# Varying a minibinder against a DUF5318 domain-containing protein

The target is a DUF5318 domain-containing protein from Actinomycetes, possibly just one domain of it.

Target sequence: MRIQRQVVDYALQRRSVLAEVYAGRTGVSEVCDANPYLLRAAKFHGKGSDVVCPICRKEQLTLVSWVFGEKLGPVNGSARTAEELVRLAASREEFSVHVVEVCRTCSWNHLVQSYVLGAVPAPKRRRSTGSQGPSRRTATE

Starting design: NPDEIEEIKLGFMLMFAARALLLGTPYFTRRQVRRALRYLSERSARRFVSQRKYDALIAYARQ

Modelled complex:
């Protein structure tokens, strides 16, 4: 399953946040707050991009993708590569993907995109519950 | 290990939830956020979000 569903693109929100920072209404420390876990994930699981950090301008931003889903088991809440996302989408029930950009120099970070991958859950009302009376007169009757 | 791993995973969820919430696009439901906040102590959650973001998540989850 490679088609992204429920896509949220954060480009307008990113522009608005940066405008607030540039105007001095939002402090740099409020947006350059990537925690050590996020910075580690950027180092080991991130993918480079050609976008320069909008705050420090000292490096190109690193993209990291996180997955969340109740049926992901140990994979839930972890950072994944594009190759792993392809494999998960082909084999797993529905889960969300959250892409963040990270500056490893100044700790700027911002959501880039969120979307859903994986198999669409079967509708509950379509599992034949309506045609399923007591399936049998039990032999114990 | 399993308890620490679960705390880290929920911490990341709260980090993304707080960011989305403050951007006006709450991707995670109130129930999902409430469950994570019940699992994590305030101190543990604060490792992933600032006090201001934590307070916003608490307010959101109570609605």
């Amino acid at each position: 399953m490679r088609i992204q569903r429920q896509v949220v693109d954060y480009a307008l929100q990113r522009r608005s946040v940066l405008a607030e920072v540039y105007a001095g209404r939002t402090g740099v420390s409020e947006v350059c707050d990537a925690n050590p876990y996020l910075l580690r994930a950027a180092k080991f699981h991130g993918k480079g991009s050609d976008v320069v950090c909008p705050i420090c301008r000292k490096e190109q931003l690193t993209l990291v993708s996180w997955v969340f889903g109740e049926k992901l088991g140990p994979v839930n809440g972890s950072a994944r590569t594009a190759e792993e996302l392809v494999r998960l989408a082909a084999s797993r029930e529905e889960f969300s993907v959250h892409v963040v950009e990270v500056c490893r120099t100044c700790s700027w970070n911002h959501l880039v995109q969120s979307y859903v991958l994986g198999a669409v859950p079967a509708p509950k009302r379509r599992r034949s519950t309506g045609s399923q009376g007591p399936s049998r007169r039990t032999a114990t009757e | 290990n399993p308890d620490e791993i679960e705390e880290i995973k929920l911490g990341f969820m709260l980090m993304f939830a707080a960011r989305a919430l403050l951007l006006g696009t709450p991707y995670f439901t109130r129930r999902q956020v409430r469950r994570a906040l019940r699992y994590l102590s305030e101190r543990s959650a604060r490792r992933f979000v600032s006090q201001r973001k934590y307070d916003a998540l608490i307010a959101y989850a109570r609605q």

Every structure and change in binding described here is a computer prediction, and none has been measured.

The 63-residue binder lays its first helix across the target. Its I8, F12 and M15 meet a helical patch formed by target Y37 and L38, while its F12, M13 and F16 cover strand residues, including target W66, F68 and H98. Binder L23 and the loop residues Y27 and F28 extend the interface toward target V8, Y10 and S114. Salt bridges join binder R19 and K53 to target D33, and binder R52 to target E30.

Each variant is built on and compared with the best design so far, called the template.

## 1. M13→W and T25→L

Binder M13, in helix 1, rests on target F68, while T25 in the loop only grazes target V8, Y10 and Q13. Enlarging both is expected to hurt. The variant has no reliable placement, and neither mutation can be blamed individually.

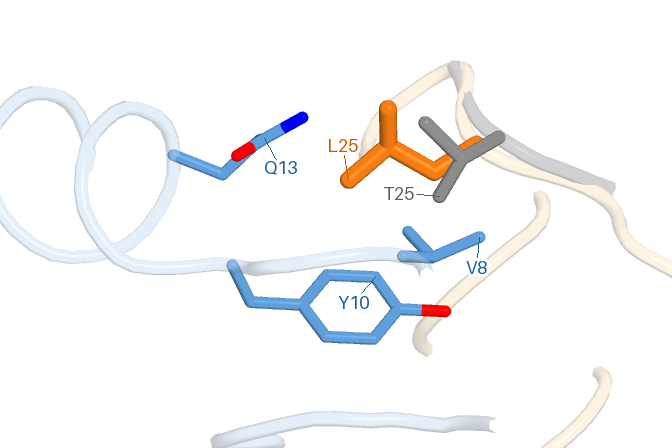
T25→L overlaid on the template's pose near target V8, Y10 and Q13, with the old side chain gray, the new one orange and target residues blue. Only one of the repeated predictions is pictured each time, with dashes for its possible hydrogen bonds; the text counts only contacts that most of the models share.

## 2. F16→I

Binder F16 sits mid-interface against target W66, F68, H98, V100 and L111. Isoleucine here is predicted to be harmful. Its contacts are uncertain, but in this template a smaller side chain may leave the hydrophobic surface poorly covered.

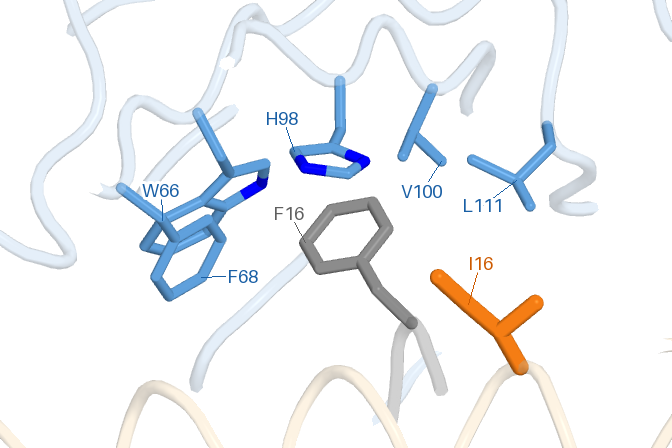
F16→I among target W66, F68, H98, V100 and L111.

## 3. K9→Y

Early in helix 1, binder K9 hydrogen-bonds to the backbone of target P74 and N76. The swap to tyrosine is expected to hurt, and no dependable pose emerges. A rigid ring probably cannot reproduce the way flexible lysine reaches both backbone sites.

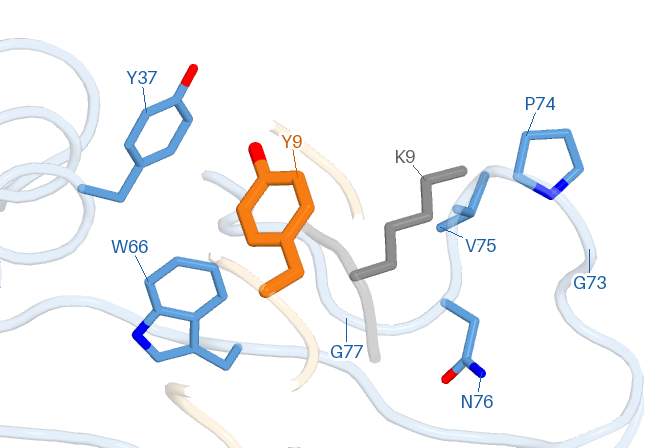
K9→Y beside target P74, N76 and G77.

## 4. F16→H

Histidine replaces the binder phenylalanine lying against target W66, F68 and their neighbors. The prediction is that this hurts. The binding geometry is unclear, though a polar ring plausibly suits this largely nonpolar site less well.

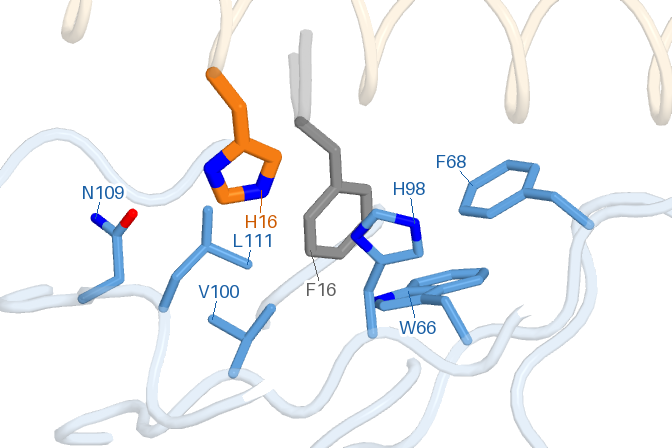
F16→H with target W66, F68, H98 and L111.

## 5. Y27→H

In the binder's loop, Y27 leans on target V8, H98 and S114. Histidine is expected to help, and it enters the template. It keeps those contacts and adds hydrogen bonds to target Y10 and S114, suggesting that a compact polar group suits this hydroxyl-bearing patch.

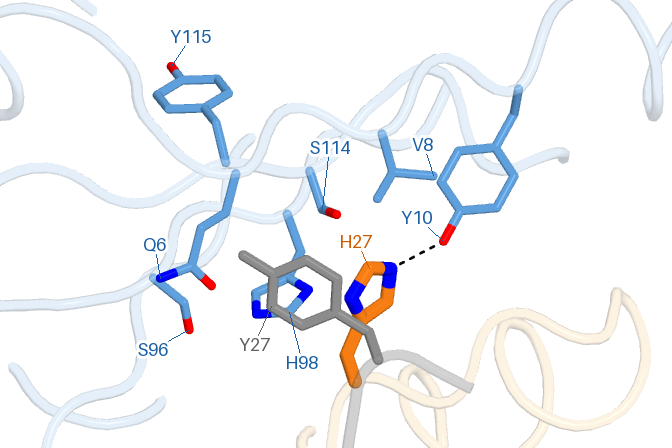
Y27→H near target V8, Y10, H98 and S114.

## 6. A20→W

Binder A20, in helix 1, only brushes target Y10 and L111. Tryptophan is predicted to be very harmful, with no trustworthy pose. The alanine's light contact may reflect a tight gap with no room for a large ring.

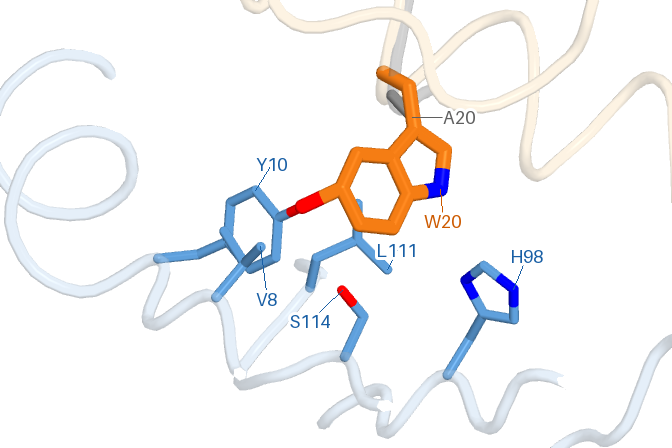
A20→W facing target Y10, H98 and L111.

## 7. F16→Y

This mutation adds a hydroxyl to the binder ring that contacts target W66, F68, H98, V100 and L111. It is expected to hurt badly. The placement is uncertain, but the hydroxyl could crowd the site or be buried without a partner.

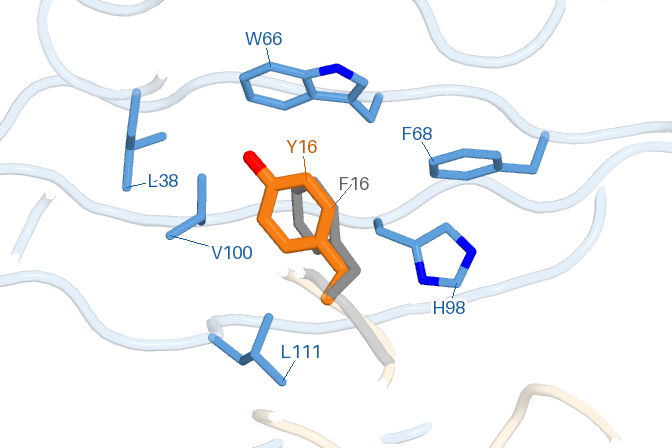
F16→Y overlaid on the template's pose, with target W66, F68, H98, V100 and L111.

## 8. T25→G and H27→Y

Binder T25 now hydrogen-bonds to target Y10, and binder H27 to target Y10 and S114. Introducing glycine while restoring tyrosine is predicted to be very harmful. No reliable complex results; lost hydrogen bonds and a floppier loop could both contribute.

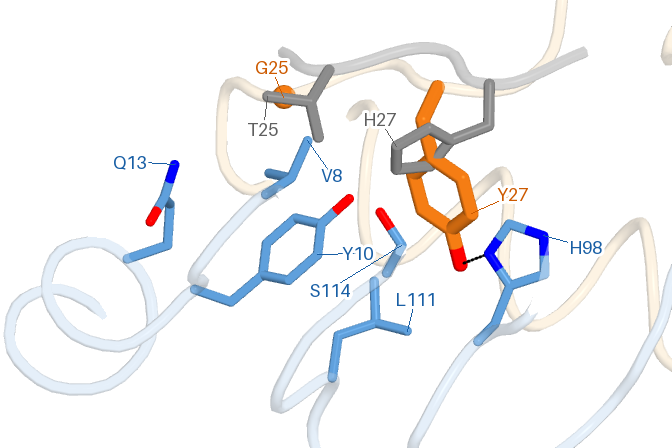
T25→G and H27→Y near target V8, Y10, H98 and S114.

## 9. H27→Q

Besides its hydrogen bonds, binder H27 lies against target V8, H98 and S114. Glutamine is expected to help greatly, so this variant becomes the template. Q27 retains the contact with target H98 and the bond to S114 but lets go of V8 and Y10, while binder F12 picks up contact with target L38. A flexible amide may fit more comfortably, although the contacts do not explain so large a gain.

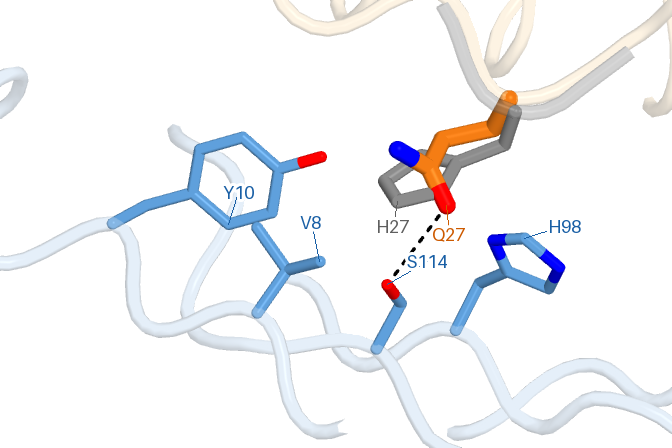
H27→Q with target V8, Y10, H98 and S114.

## 10. M13→F and F48→L

Binder M13 touches target F68. In helix 3, binder F48 rests on target Y37 and hydrogen-bonds through its backbone to target N35. Together the mutations are expected to hurt severely, and the pose is unresolved. Crowding at position 13 or lost aromatic packing at 48 could be responsible.

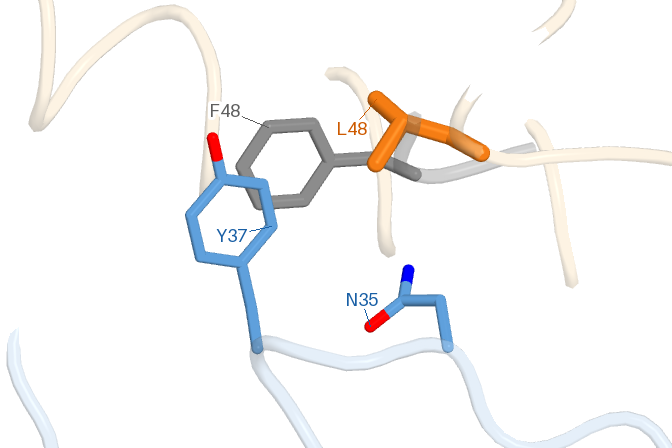
F48→L beside target N35 and Y37.

## 11. I8→F

Near the start of helix 1, binder I8 contacts target Y37. Phenylalanine is predicted to be harmless but no better, so the template stays. The ring still meets Y37, while binder K9 loses its bond to target P74 and binder F12 its contact with target L38.

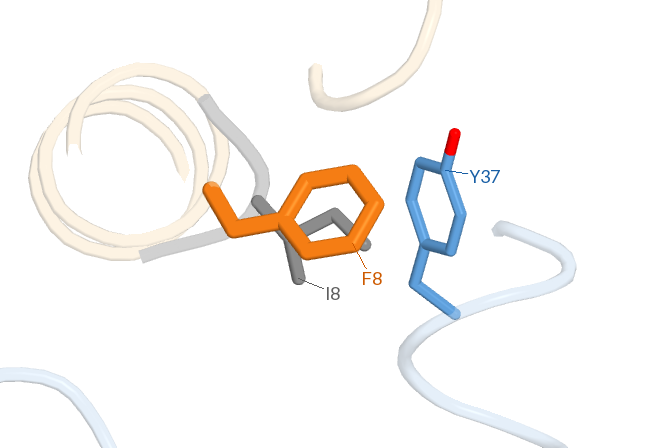
I8→F next to target Y37.

## 12. A20→V

Valine adds modest bulk where binder A20 skims target Y10 and L111. This is predicted to be very harmful. V20 touches them just as lightly, and binder Q27 gains a bond to target Y10, so the contacts offer no explanation. Taken with tryptophan, the result suggests a need for a small residue; valine is also a poorer helix former.

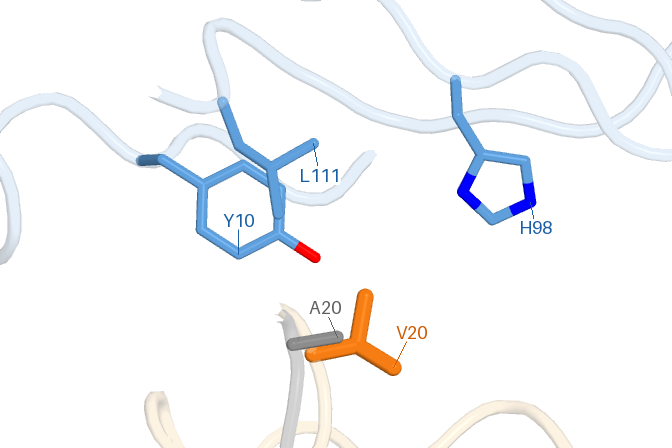
A20→V near target Y10, H98 and L111.

## 13. F16→Q and K53→R

Binder F16 covers the patch around target W66 and F68, and binder K53, in helix 4, pairs with target D33. The double mutation is expected to hurt considerably and cannot be placed with confidence. Arginine preserves the charge, making polarity at 16 the likelier cause, though the two are not separated.

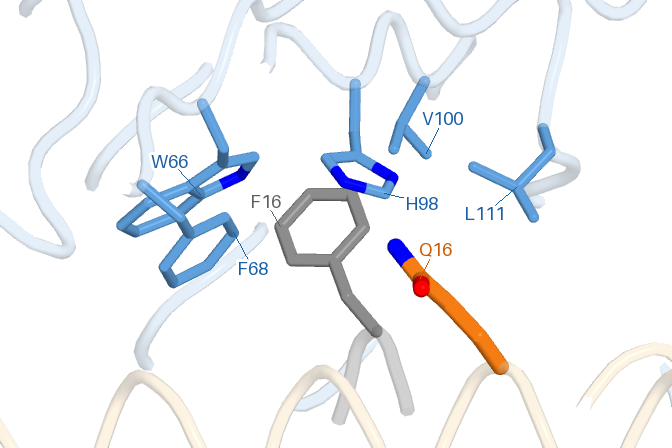
F16→Q among target W66, F68, H98, V100 and L111.

## 14. F12→M and F16→I

These binder rings sit one helical turn apart, F12 on target Y37, L38 and W66, and F16 on the adjoining strand residues. Replacing both is predicted to be helpful, and both mutations carry forward. M12 holds target L38 and W66, I16 holds target W66, F68 and H98, and binder K53 gains a bond to the backbone of target E30.

F16→I alone is unfavorable in variant 2, so context matters. Flexible methionine may let isoleucine settle in, but position 27 has also changed since then.

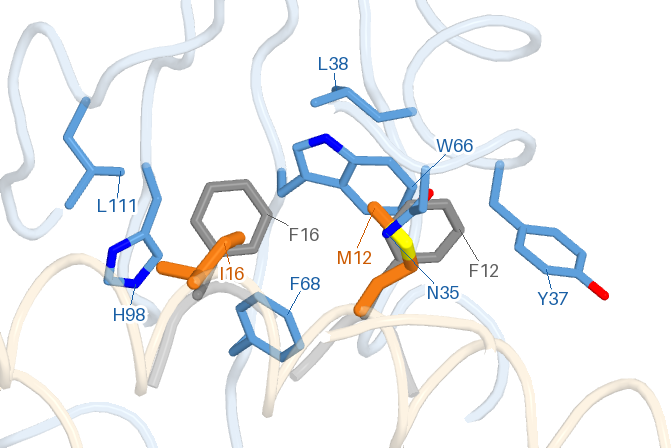
F12→M and F16→I against target Y37, L38, W66, F68 and H98.

## 15. R19→N

In helix 1, binder R19 forms a salt bridge with target D33, hydrogen-bonds to N109 and touches L111. Asparagine is expected to help and joins the template. It keeps only the L111 contact, and binder K53 loses its bond to target E30. However, binder L23 now reaches target L111, and binder Q27 packs against target S114. A shorter side chain perhaps lets this end of the helix seat better.

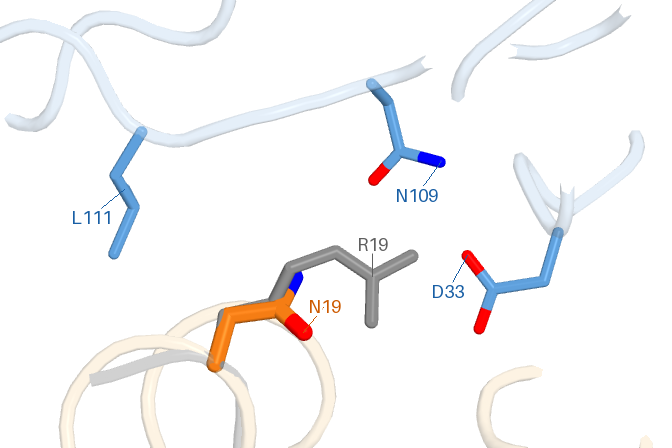
R19→N with target D33, N109 and L111.

## 16. T25→V

Binder T25 touches target V8 and hydrogen-bonds to target Y10. Valine is predicted to be neutral and is not kept. It packs against both residues, possibly offsetting the missing hydrogen bond, while binder L23 loses contact with target L111.

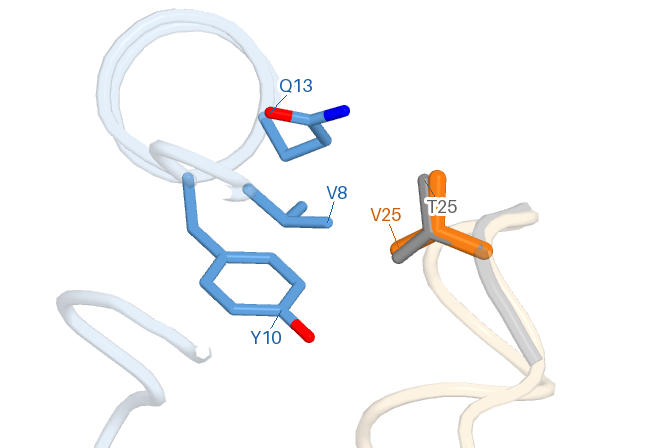
T25→V beside target V8, Y10 and Q13.

## 17. I8→H

Histidine takes the place of binder I8 against target Y37. Little change in binding is expected, and isoleucine stays. H8 still meets Y37, although binder K9 loses its bond to target N76 and binder M15 leaves target L38. Position 8 appears tolerant.

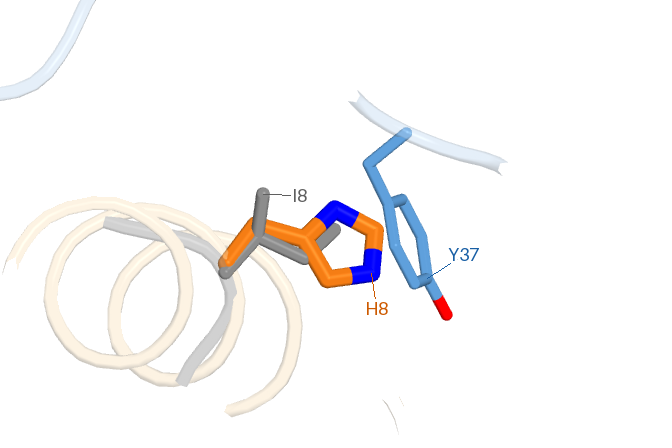
I8→H next to target Y37.

## 18. I16→E

Binder I16 lies against target W66, F68 and H98. Glutamate is predicted to be harmful. It hydrogen-bonds to H98 and keeps F68 but loses W66; among other shifts, binder K9 releases target N76 and binder N19 releases target L111. Burying a charge probably costs more than the new bond returns.

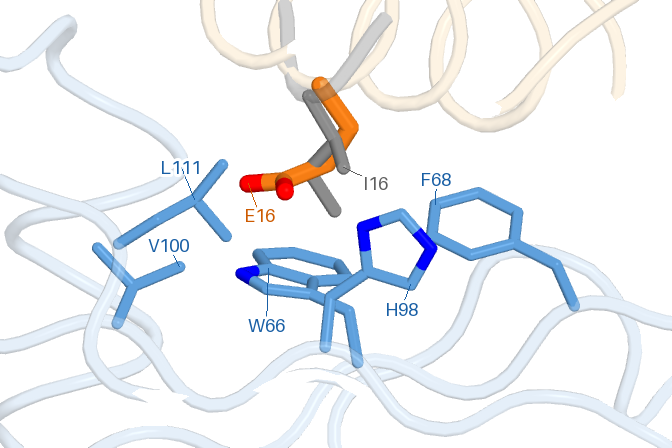
I16→E with target W66, F68 and H98.

## 19. K9→Y and F48→E

Binder K9 bonds to the backbone of target P74 and N76, while binder F48 sits on target Y37. This pair of mutations is expected to hurt greatly. Y9 contacts target F68, N76 and G77, bonding to N76 but not P74. E48 stays on Y37 and adds a bond to target N35, while binder R47 loses its bond to Y37. Tyrosine is already unfavorable alone in variant 3, and the glutamate's share is unknown.

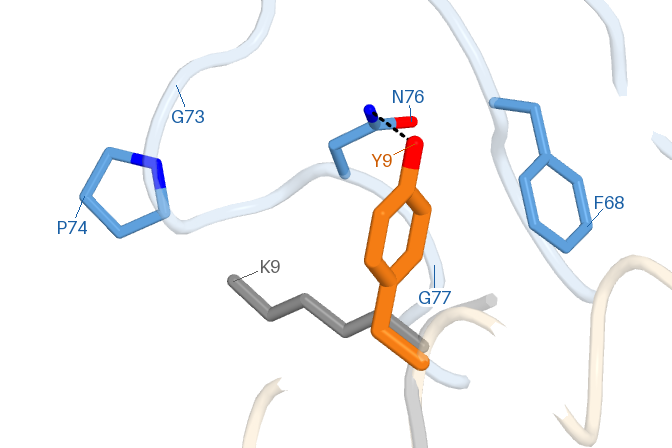
K9→Y near target F68, P74, N76 and G77.

## What this target wants

The best design is variant 15, which differs from the start by F12→M, F16→I, R19→N and Y27→Q. It is predicted to bind far better than the starting design, with a confidently modelled interface.

Final sequence: NPDEIEEIKLGMMLMIAANALLLGTPQFTRRQVRRALRYLSERSARRFVSQRKYDALIAYARQ

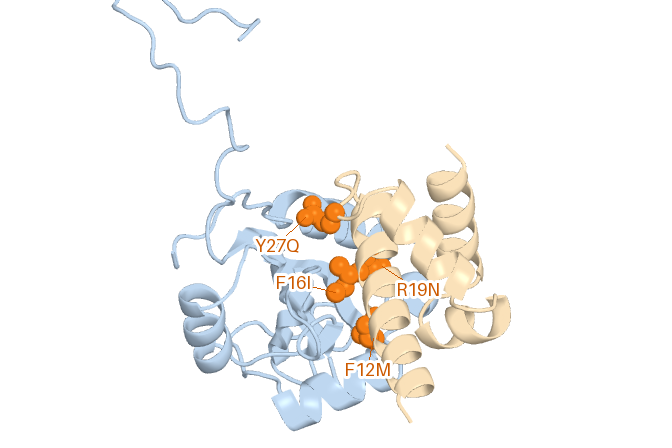
The final complex, with the target pale blue, the binder pale orange and side chains that differ from the start as orange spheres.

The predictions favor a nonpolar helix face, with binder M12, M13, M15 and I16 covering target L38, W66, F68 and H98, extended by binder L23 and F28. Isoleucine at 16 is favored only in the company of M12 and Q27. Around this core, they favor lysine at binder position 9 for the target's loop backbone, asparagine over arginine at 19, and glutamine at 27 against target H98 and S114. Binder R47 and F48 hold target Y37, and binder K53 pairs with target D33, though none is tested alone.

Binder positions 8 and 25 tolerate some substitution. The predictions argue against polar or charged groups at 16, against enlarging A20 and, less certainly because the evidence comes from paired mutations, against aromatic rings at 13 or replacing F48.